User: The target is a DUF192 domain-containing protein from Leptospira, possibly just one domain of it, and my binder is a nanobody.

Target sequence: MFTRFCLSFLLFLVVVCKQAESFPSQTNTPEILFGSVADRVLKLEIANSPSTRATGLMYRTKLGEDEGMLFVFPRPDYLNFWMKNTLIPLSIGYFSEDMRLLESFDMKPNQTDEVYNASRPAMYALEVNQGWFAKHKIGKDAVLTLERKVSAKD

Starting binder: EVQLVESGGGLVQPGGSLRLSCAASGFTFSSSHMSWVRQAPGKGLEWIGRISASGRTLYNPSLESLVTISRDNSKNTLYLQMNSLRAEDTATYYCARDEVDPDKRFFLPSESVWGQGTTVTVSS

A model of the two together, with the target as the first chain:
Amino acid sequence: MFTRFCLSFLLFLVVVCKQAESFPSQTNTPEILFGSVADRVLKLEIANSPSTRATGLMYRTKLGEDEGMLFVFPRPDYLNFWMKNTLIPLSIGYFSEDMRLLESFDMKPNQTDEVYNASRPAMYALEVNQGWFAKHKIGKDAVLTLERKVSAKD
Amino acid sequence: EVQLVESGGGLVQPGGSLRLSCAASGFTFSSSHMSWVRQAPGKGLEWIGRISASGRTLYNPSLESLVTISRDNSKNTLYLQMNSLRAEDTATYYCARDEVDPDKRFFLPSESVWGQGTTVTVSS
Repeated sequence: MFTRFCLSFLLFLVVVCKQAESFPSQTNTPEILFGSVADRVLKLEIANSPSTRATGLMYRTKLGEDEGMLFVFPRPDYLNFWMKNTLIPLSIGYFSEDMRLLESFDMKPNQTDEVYNASRPAMYALEVNQGWFAKHKIGKDAVLTLERKVSAKD
Repeated sequence: EVQLVESGGGLVQPGGSLRLSCAASGFTFSSSHMSWVRQAPGKGLEWIGRISASGRTLYNPSLESLVTISRDNSKNTLYLQMNSLRAEDTATYYCARDEVDPDKRFFLPSESVWGQGTTVTVSS
């Protein structure tokens, strides 16, 4: 009886230590990776948590020519973006769960009386400088490709 | 408890008009942003438009010529007027209270407070 109690206590400690050894490397620094839409390369900041998605590109004053923010949601939904506190002229592309472009919109800085809605369920939203999709002749069904798999943290 | 109850749906002929109502209770209607949304059978959800607390309207550009959103704050009621209806306008129509957070870049219909919907069928 005493020996079984000690063995169970040791197993509990091993489990606790194993959980501590799996320390998550998640930091508050932005997650950055490269991707492309069709063959056009982008440097992407990833917004895949509730807090990073909520803020998006609010208050930013610049976005490089081939830079963007990729919003990653935990499941497909009808996404509705607006430009509250968003100072950069942007375009948004809504992508399906299978990473195909559904539609895109040009969005006006600081506009809060217009909502840019996805007409079909999207799992990803890509924000780039306004006109980026048109400049590169990127339309419906263009494939979003990432250098590694990214999932929502929630 | 927040409640939204849509009414005024039914069968209407092509080319006809219909006015939907949404009775709101359990919150301060006059300070809320409100939306109309529809879902056709076998189709995705389509946002129709929004009316702000101050009465400013914003429409889905593809529907702008067909619909008018209004509100009567004294009756806690939201309205959707639809004209020149076609078979493709057959859908369940929902009103929703937009959970507008000034610190968020987006909202999701799945996170809004919704009514049960009212069905509109456009058929000869």

What is the site like?

Expert: Every structure and binding outcome here is a computed prediction, not a measurement. Numbering runs sequentially along each chain, without an antibody scheme.

The site combines a target helix carrying R53 and A54, aromatic strand residues F73 and F81, and neighbouring loops. The binder's CDR3 loop lies along target D77 to K84, while its CDR2 and framework reach target V115 and N117.

User: The first round is F106Y. Binder F106 rests against target R53, F73 and F81. Does the mutation leave affinity intact?

Expert: Yes, predicted affinity is about the same. Tyrosine keeps those contacts and adds a hydrogen bond to target R53, without evident benefit here. The start remains the running best.

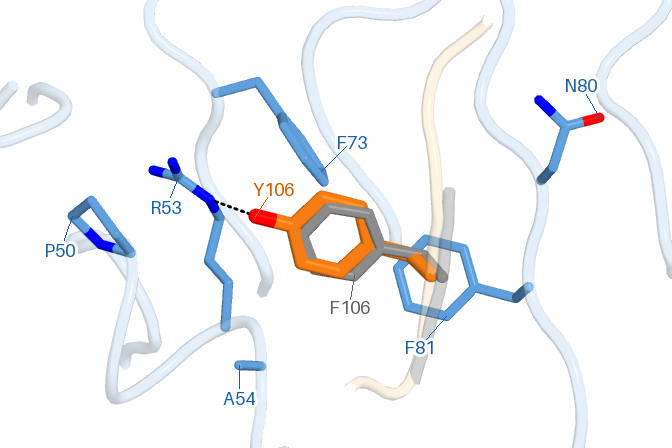
F106Y beside target R53, F73 and F81, with the old side chain gray, the new one orange and target residues blue. Throughout, dashed lines are the polar contacts of just the one model drawn; only those that persist from model to model count as bonds in the text.

User: Binder R105, in CDR3, forms a salt bridge with target E127, hydrogen-bonds to A54, W82 and T86, and touches M58 and F81. How would R105P change the interaction?

Expert: It is predicted to weaken it, and no reliable pose emerges. Proline lacks both the charge and a backbone NH, so it probably cannot sustain that network.

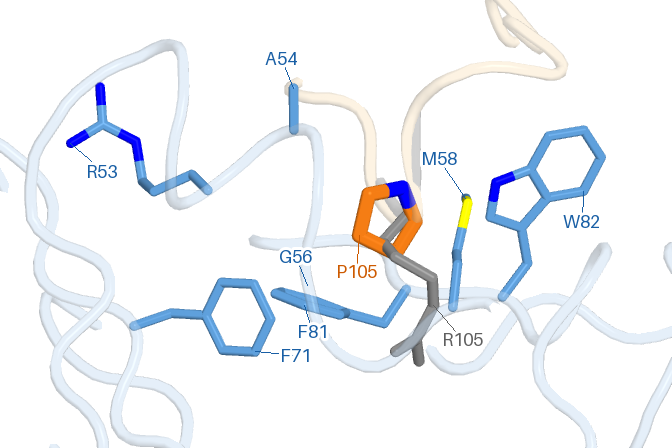
R105P near target A54, M58, F81 and W82.

User: F106L replaces the ring lying against target R53, F73 and F81. Before I order it, does it hurt binding?

Expert: Yes, predicted binding suffers. The binder cannot be placed with confidence, but a plausible reason is that this aromatic patch suits a broad, flat ring better than a smaller, branched side chain.

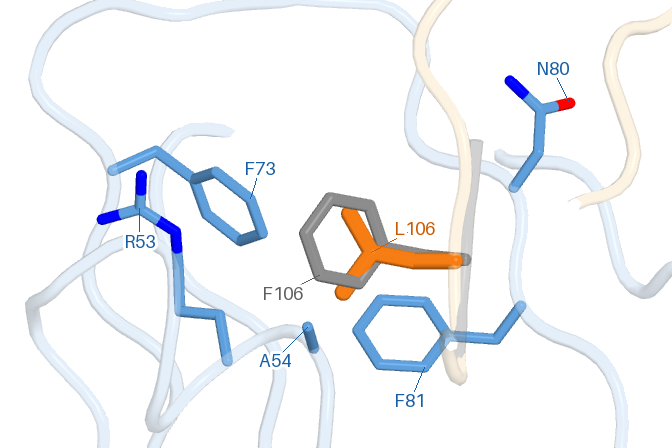
F106L near target R53, F73 and F81.

User: How does R105D, replacing the partner of target E127, alter recognition?

Expert: Modelled recognition worsens, and the new contacts are uncertain. Aspartate is short and would bring negative charge toward an acidic target residue, which may explain it.

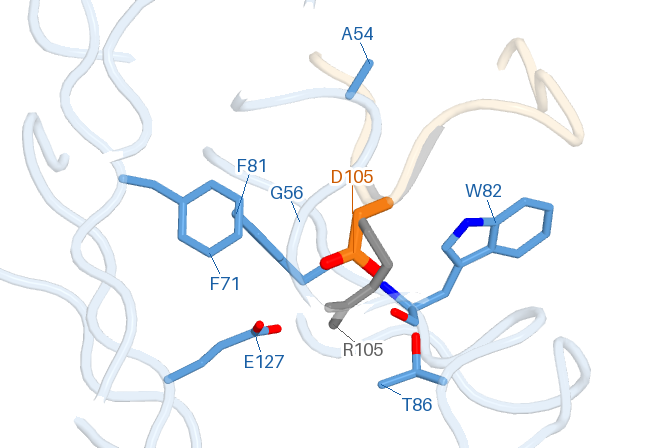
R105D with target W82, T86 and E127.

User: R105K keeps the positive charge that meets target E127. Is it a neutral change?

Expert: No, it is predicted to be detrimental, again without a dependable pose. Charge alone seems insufficient. Arginine's longer reach and forked head may let it engage target E127, T86 and the W82 backbone together.

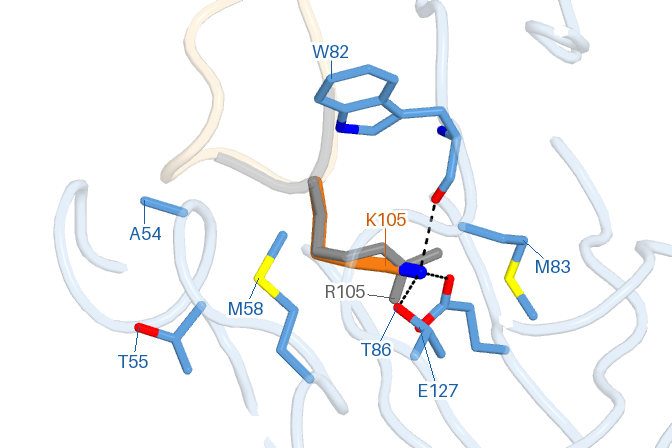
R105K with target M58, W82, T86 and E127.

User: Binder P102, in CDR3, leans on target K84. For P102N, which way does binding move?

Expert: Neither way appreciably, in the prediction. Asparagine still touches K84 and now hydrogen-bonds to it, while binder H33 gains a bond to the target T112 backbone. These bonds may only repay the cost of displacing water. The mutation is not kept.

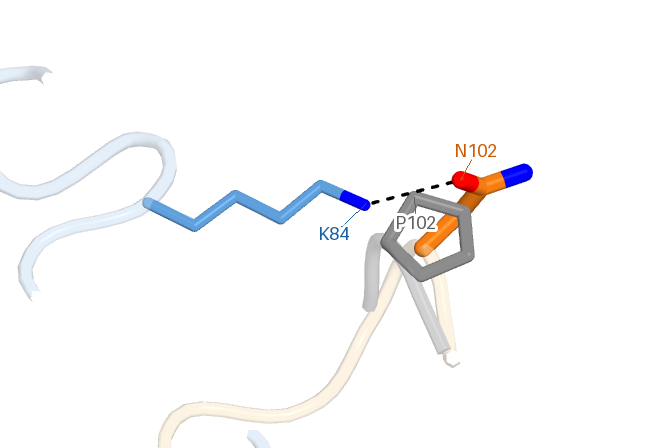
P102N beside target K84.

User: Does R105E, at the arginine that bonds to target T86 and E127, leave affinity intact?

Expert: No, predicted affinity drops, with no trustworthy pose. Repulsion from E127 could contribute, but since lysine also fares worse, losing arginine's particular geometry is the likelier common cause. The start is still the running best.

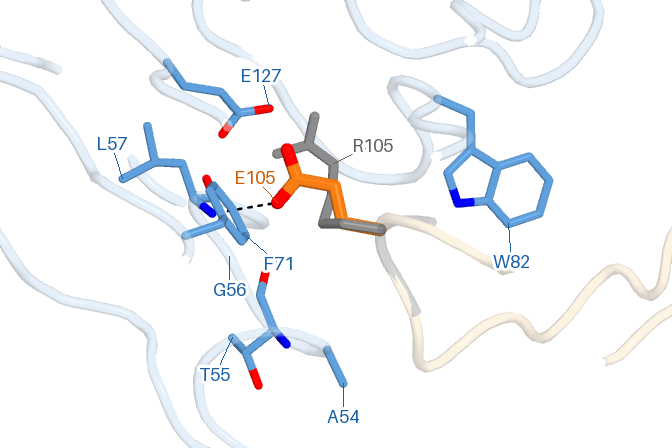
R105E near target A54, W82 and E127.

User: Binder P109, in CDR3, sits against target Y78. How would P109L change the interaction?

Expert: It is predicted to strengthen it greatly, and this becomes the running best. Leucine keeps the contact and adds a backbone-to-backbone hydrogen bond with Y78. Binder L108 shifts from target L79 to F73, and binder R50 reaches target N117. Restoring the backbone NH that proline lacks probably helps the chains pair, although leucine's side chain may contribute too.

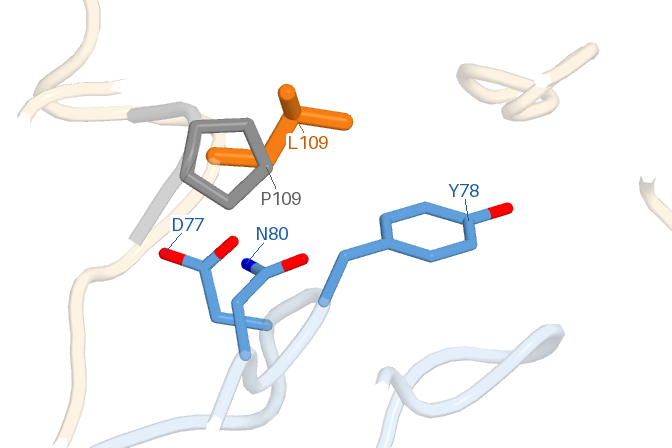
P109L alongside target D77, Y78 and N80.

User: This round puts F106Y on top of P109L, with the phenylalanine still touching target R53, F73 and F81. Before I order it, does it hurt binding?

Expert: No, it is predicted to help a great deal, making the double mutant the running best. Tyrosine keeps those contacts, hydrogen-bonds to R53 and also touches target A54. Binder H33 bonds to the target T112 backbone and binder S52 to target D113, though binder R50 stops packing against target N117.

The same mutation made little difference earlier, so its value depends on context. Perhaps L109 seats the loop so that the hydroxyl becomes useful.

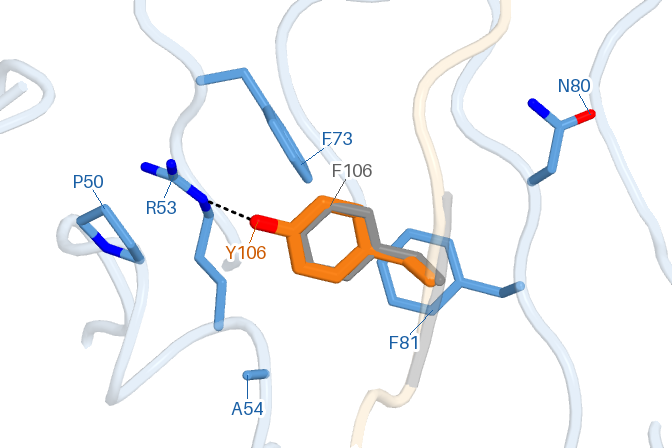
F106Y among target R53, A54, F73 and F81.

User: Binder V100, in CDR3, touches target W82. How does V100Y alter recognition?

Expert: Predicted recognition worsens sharply. Tyrosine still meets W82, but binder W47 and R50 lose hydrogen bonds to target Y78 and N80, and binder R56 loses its salt bridge to target E114. The larger ring may nudge the whole binder out of position.

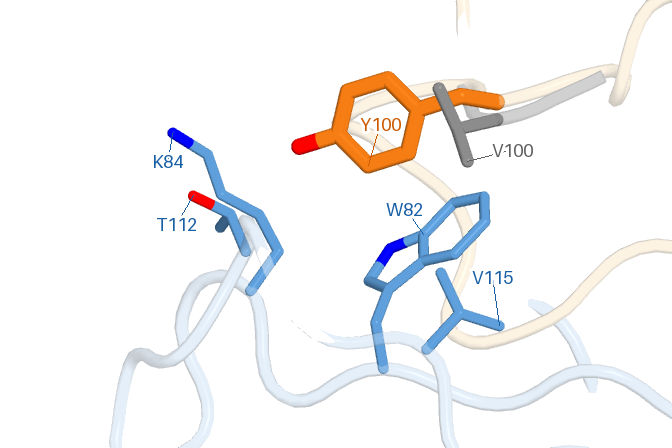
V100Y near target W82, K84 and V115.

User: Binder F107 lies against target N80 and V115, and its backbone hydrogen-bonds to N80. Is F107P neutral for binding?

Expert: No, it is predicted to be highly detrimental, leaving no convincing pose. Proline removes both the ring and the backbone NH, so lost packing, disrupted pairing or both could be responsible.

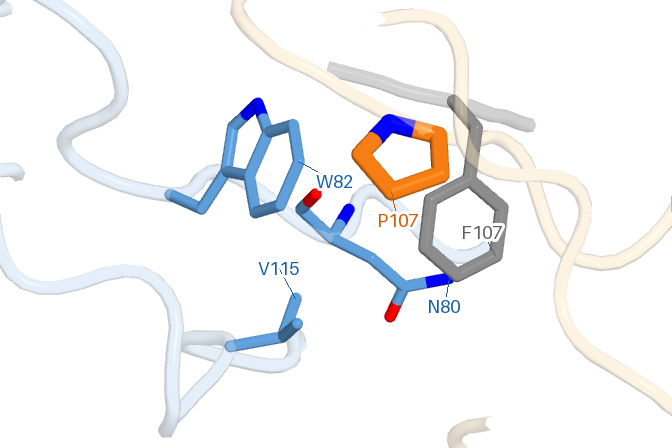
F107P with target N80, W82 and V115.

User: Binder S110, in CDR3, makes side-chain and backbone hydrogen bonds with target D77. In which direction does S110P move binding?

Expert: Steeply downward, as modelled. Proline makes no lasting target contact, and binder W47, R50 and S52 lose hydrogen bonds to target Y78, N80 and D113. Serine probably anchors this end of the loop through bonds proline cannot donate.

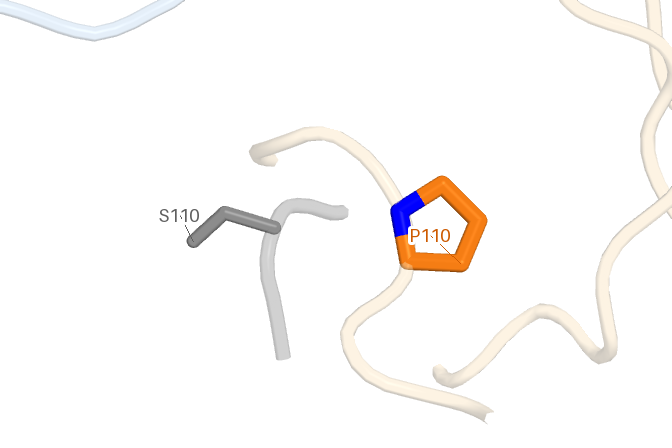
S110P, with the old binder laid onto the new pose and no target residue close enough to draw.

User: Binder L108 nestles against target F73 and D77. Does affinity survive L108Q?

Expert: No, computed affinity falls a long way. Glutamine touches the same residues, but binder W47 loses its bond to target Y78, and binder S52 and F107 lose packing against target D113 and V115. A polar amide probably suits the F73 ring poorly. The double mutant remains the running best.

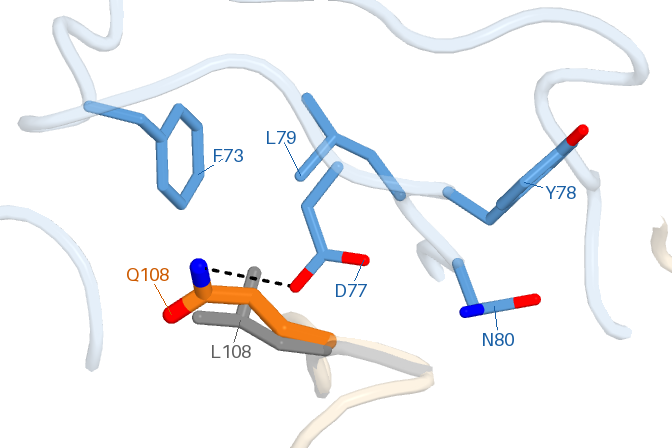
L108Q beside target F73, D77 and Y78.

User: In CDR2, binder L58 rests on target Y116. How would L58R change the interaction?

Expert: It is expected to strengthen it, and L58R joins the running best. Arginine keeps the Y116 contact and adds a salt bridge to target E114, while binder N60 gains a hydrogen bond to the target S119 backbone. Its long stem likely substitutes for leucine while its charged tip complements this acidic loop.

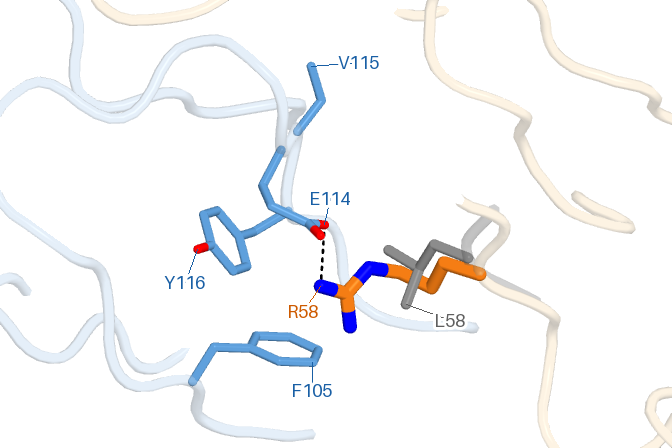
L58R near target E114, V115 and Y116.

User: Binder K104, in CDR3, touches target A54 and has a backbone hydrogen bond with W82. Before K104S goes on the order sheet, does it hurt binding?

Expert: No, it is essentially neutral in the prediction, and is not carried forward. Serine preserves both contacts, suggesting that lysine's length and charge add little here.

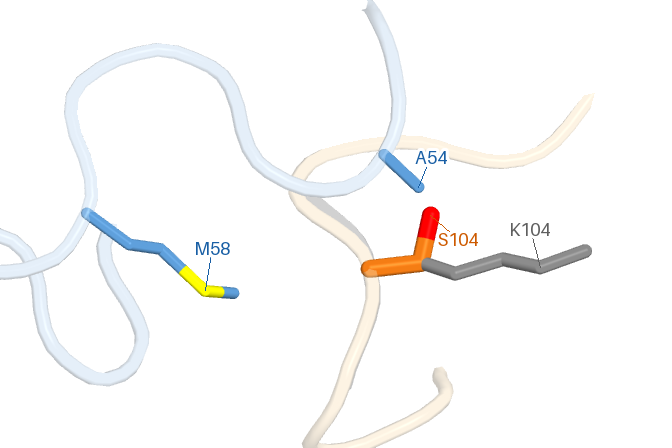
K104S beside target A54 and M58.

User: Binder A53, in CDR2, only grazes target D113. How does A53S alter recognition?

Expert: Predicted recognition is about unchanged, so the running best stands. Serine also just brushes D113, probably too lightly to matter. Binder R58 gains a hydrogen bond to the target V115 backbone, with no clear benefit.

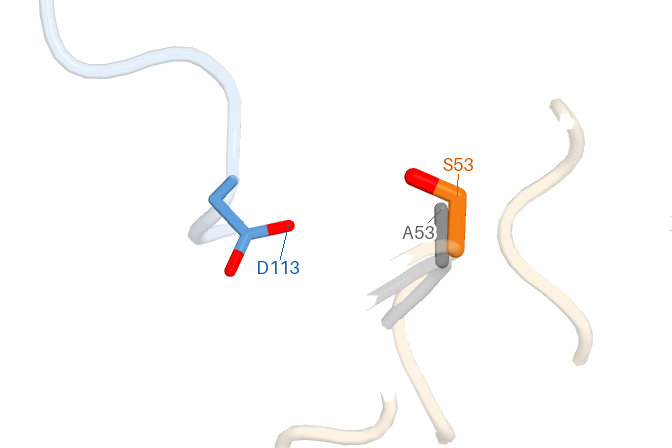
A53S near target D113.

User: Which design is best overall?

Expert: The one carrying F106Y, P109L and L58R. It is predicted to bind far better than the start, with a confidently modelled interface.

Final binder: EVQLVESGGGLVQPGGSLRLSCAASGFTFSSSHMSWVRQAPGKGLEWIGRISASGRTRYNPSLESLVTISRDNSKNTLYLQMNSLRAEDTATYYCARDEVDPDKRYFLLSESVWGQGTTVTVSS

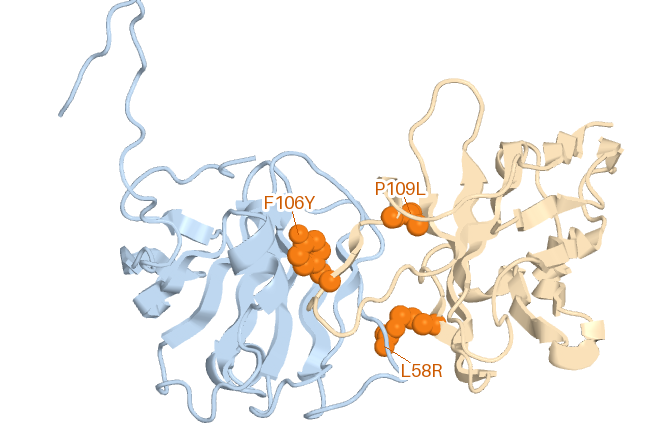
The final complex, with the target pale blue, the binder pale orange and the side chains that differ from the start as orange spheres.

User: What does this target want from a binder?

Expert: The predictions favor a CDR3 that pairs its backbone with target Y78, N80 and W82. On the binder, they favor arginine at 105 for target E127 and T86, and an aromatic ring at 106 against target F73 and F81, preferably tyrosine once 109 is leucine. They also favor keeping hydrophobic F107 and L108, a compact V100, and S110 for bonding to target D77. In CDR2, polar and positive side chains suit target D113 and E114, with arginine preferred to leucine at binder position 58.

Binder positions 53, 102 and 104 tolerate the small polar replacements tried. The predictions argue against proline at 105, 107, 109 or 110, leucine at 106, a bulky tyrosine at 100, a polar glutamine at 108, and exchanging R105 for an acid or even lysine.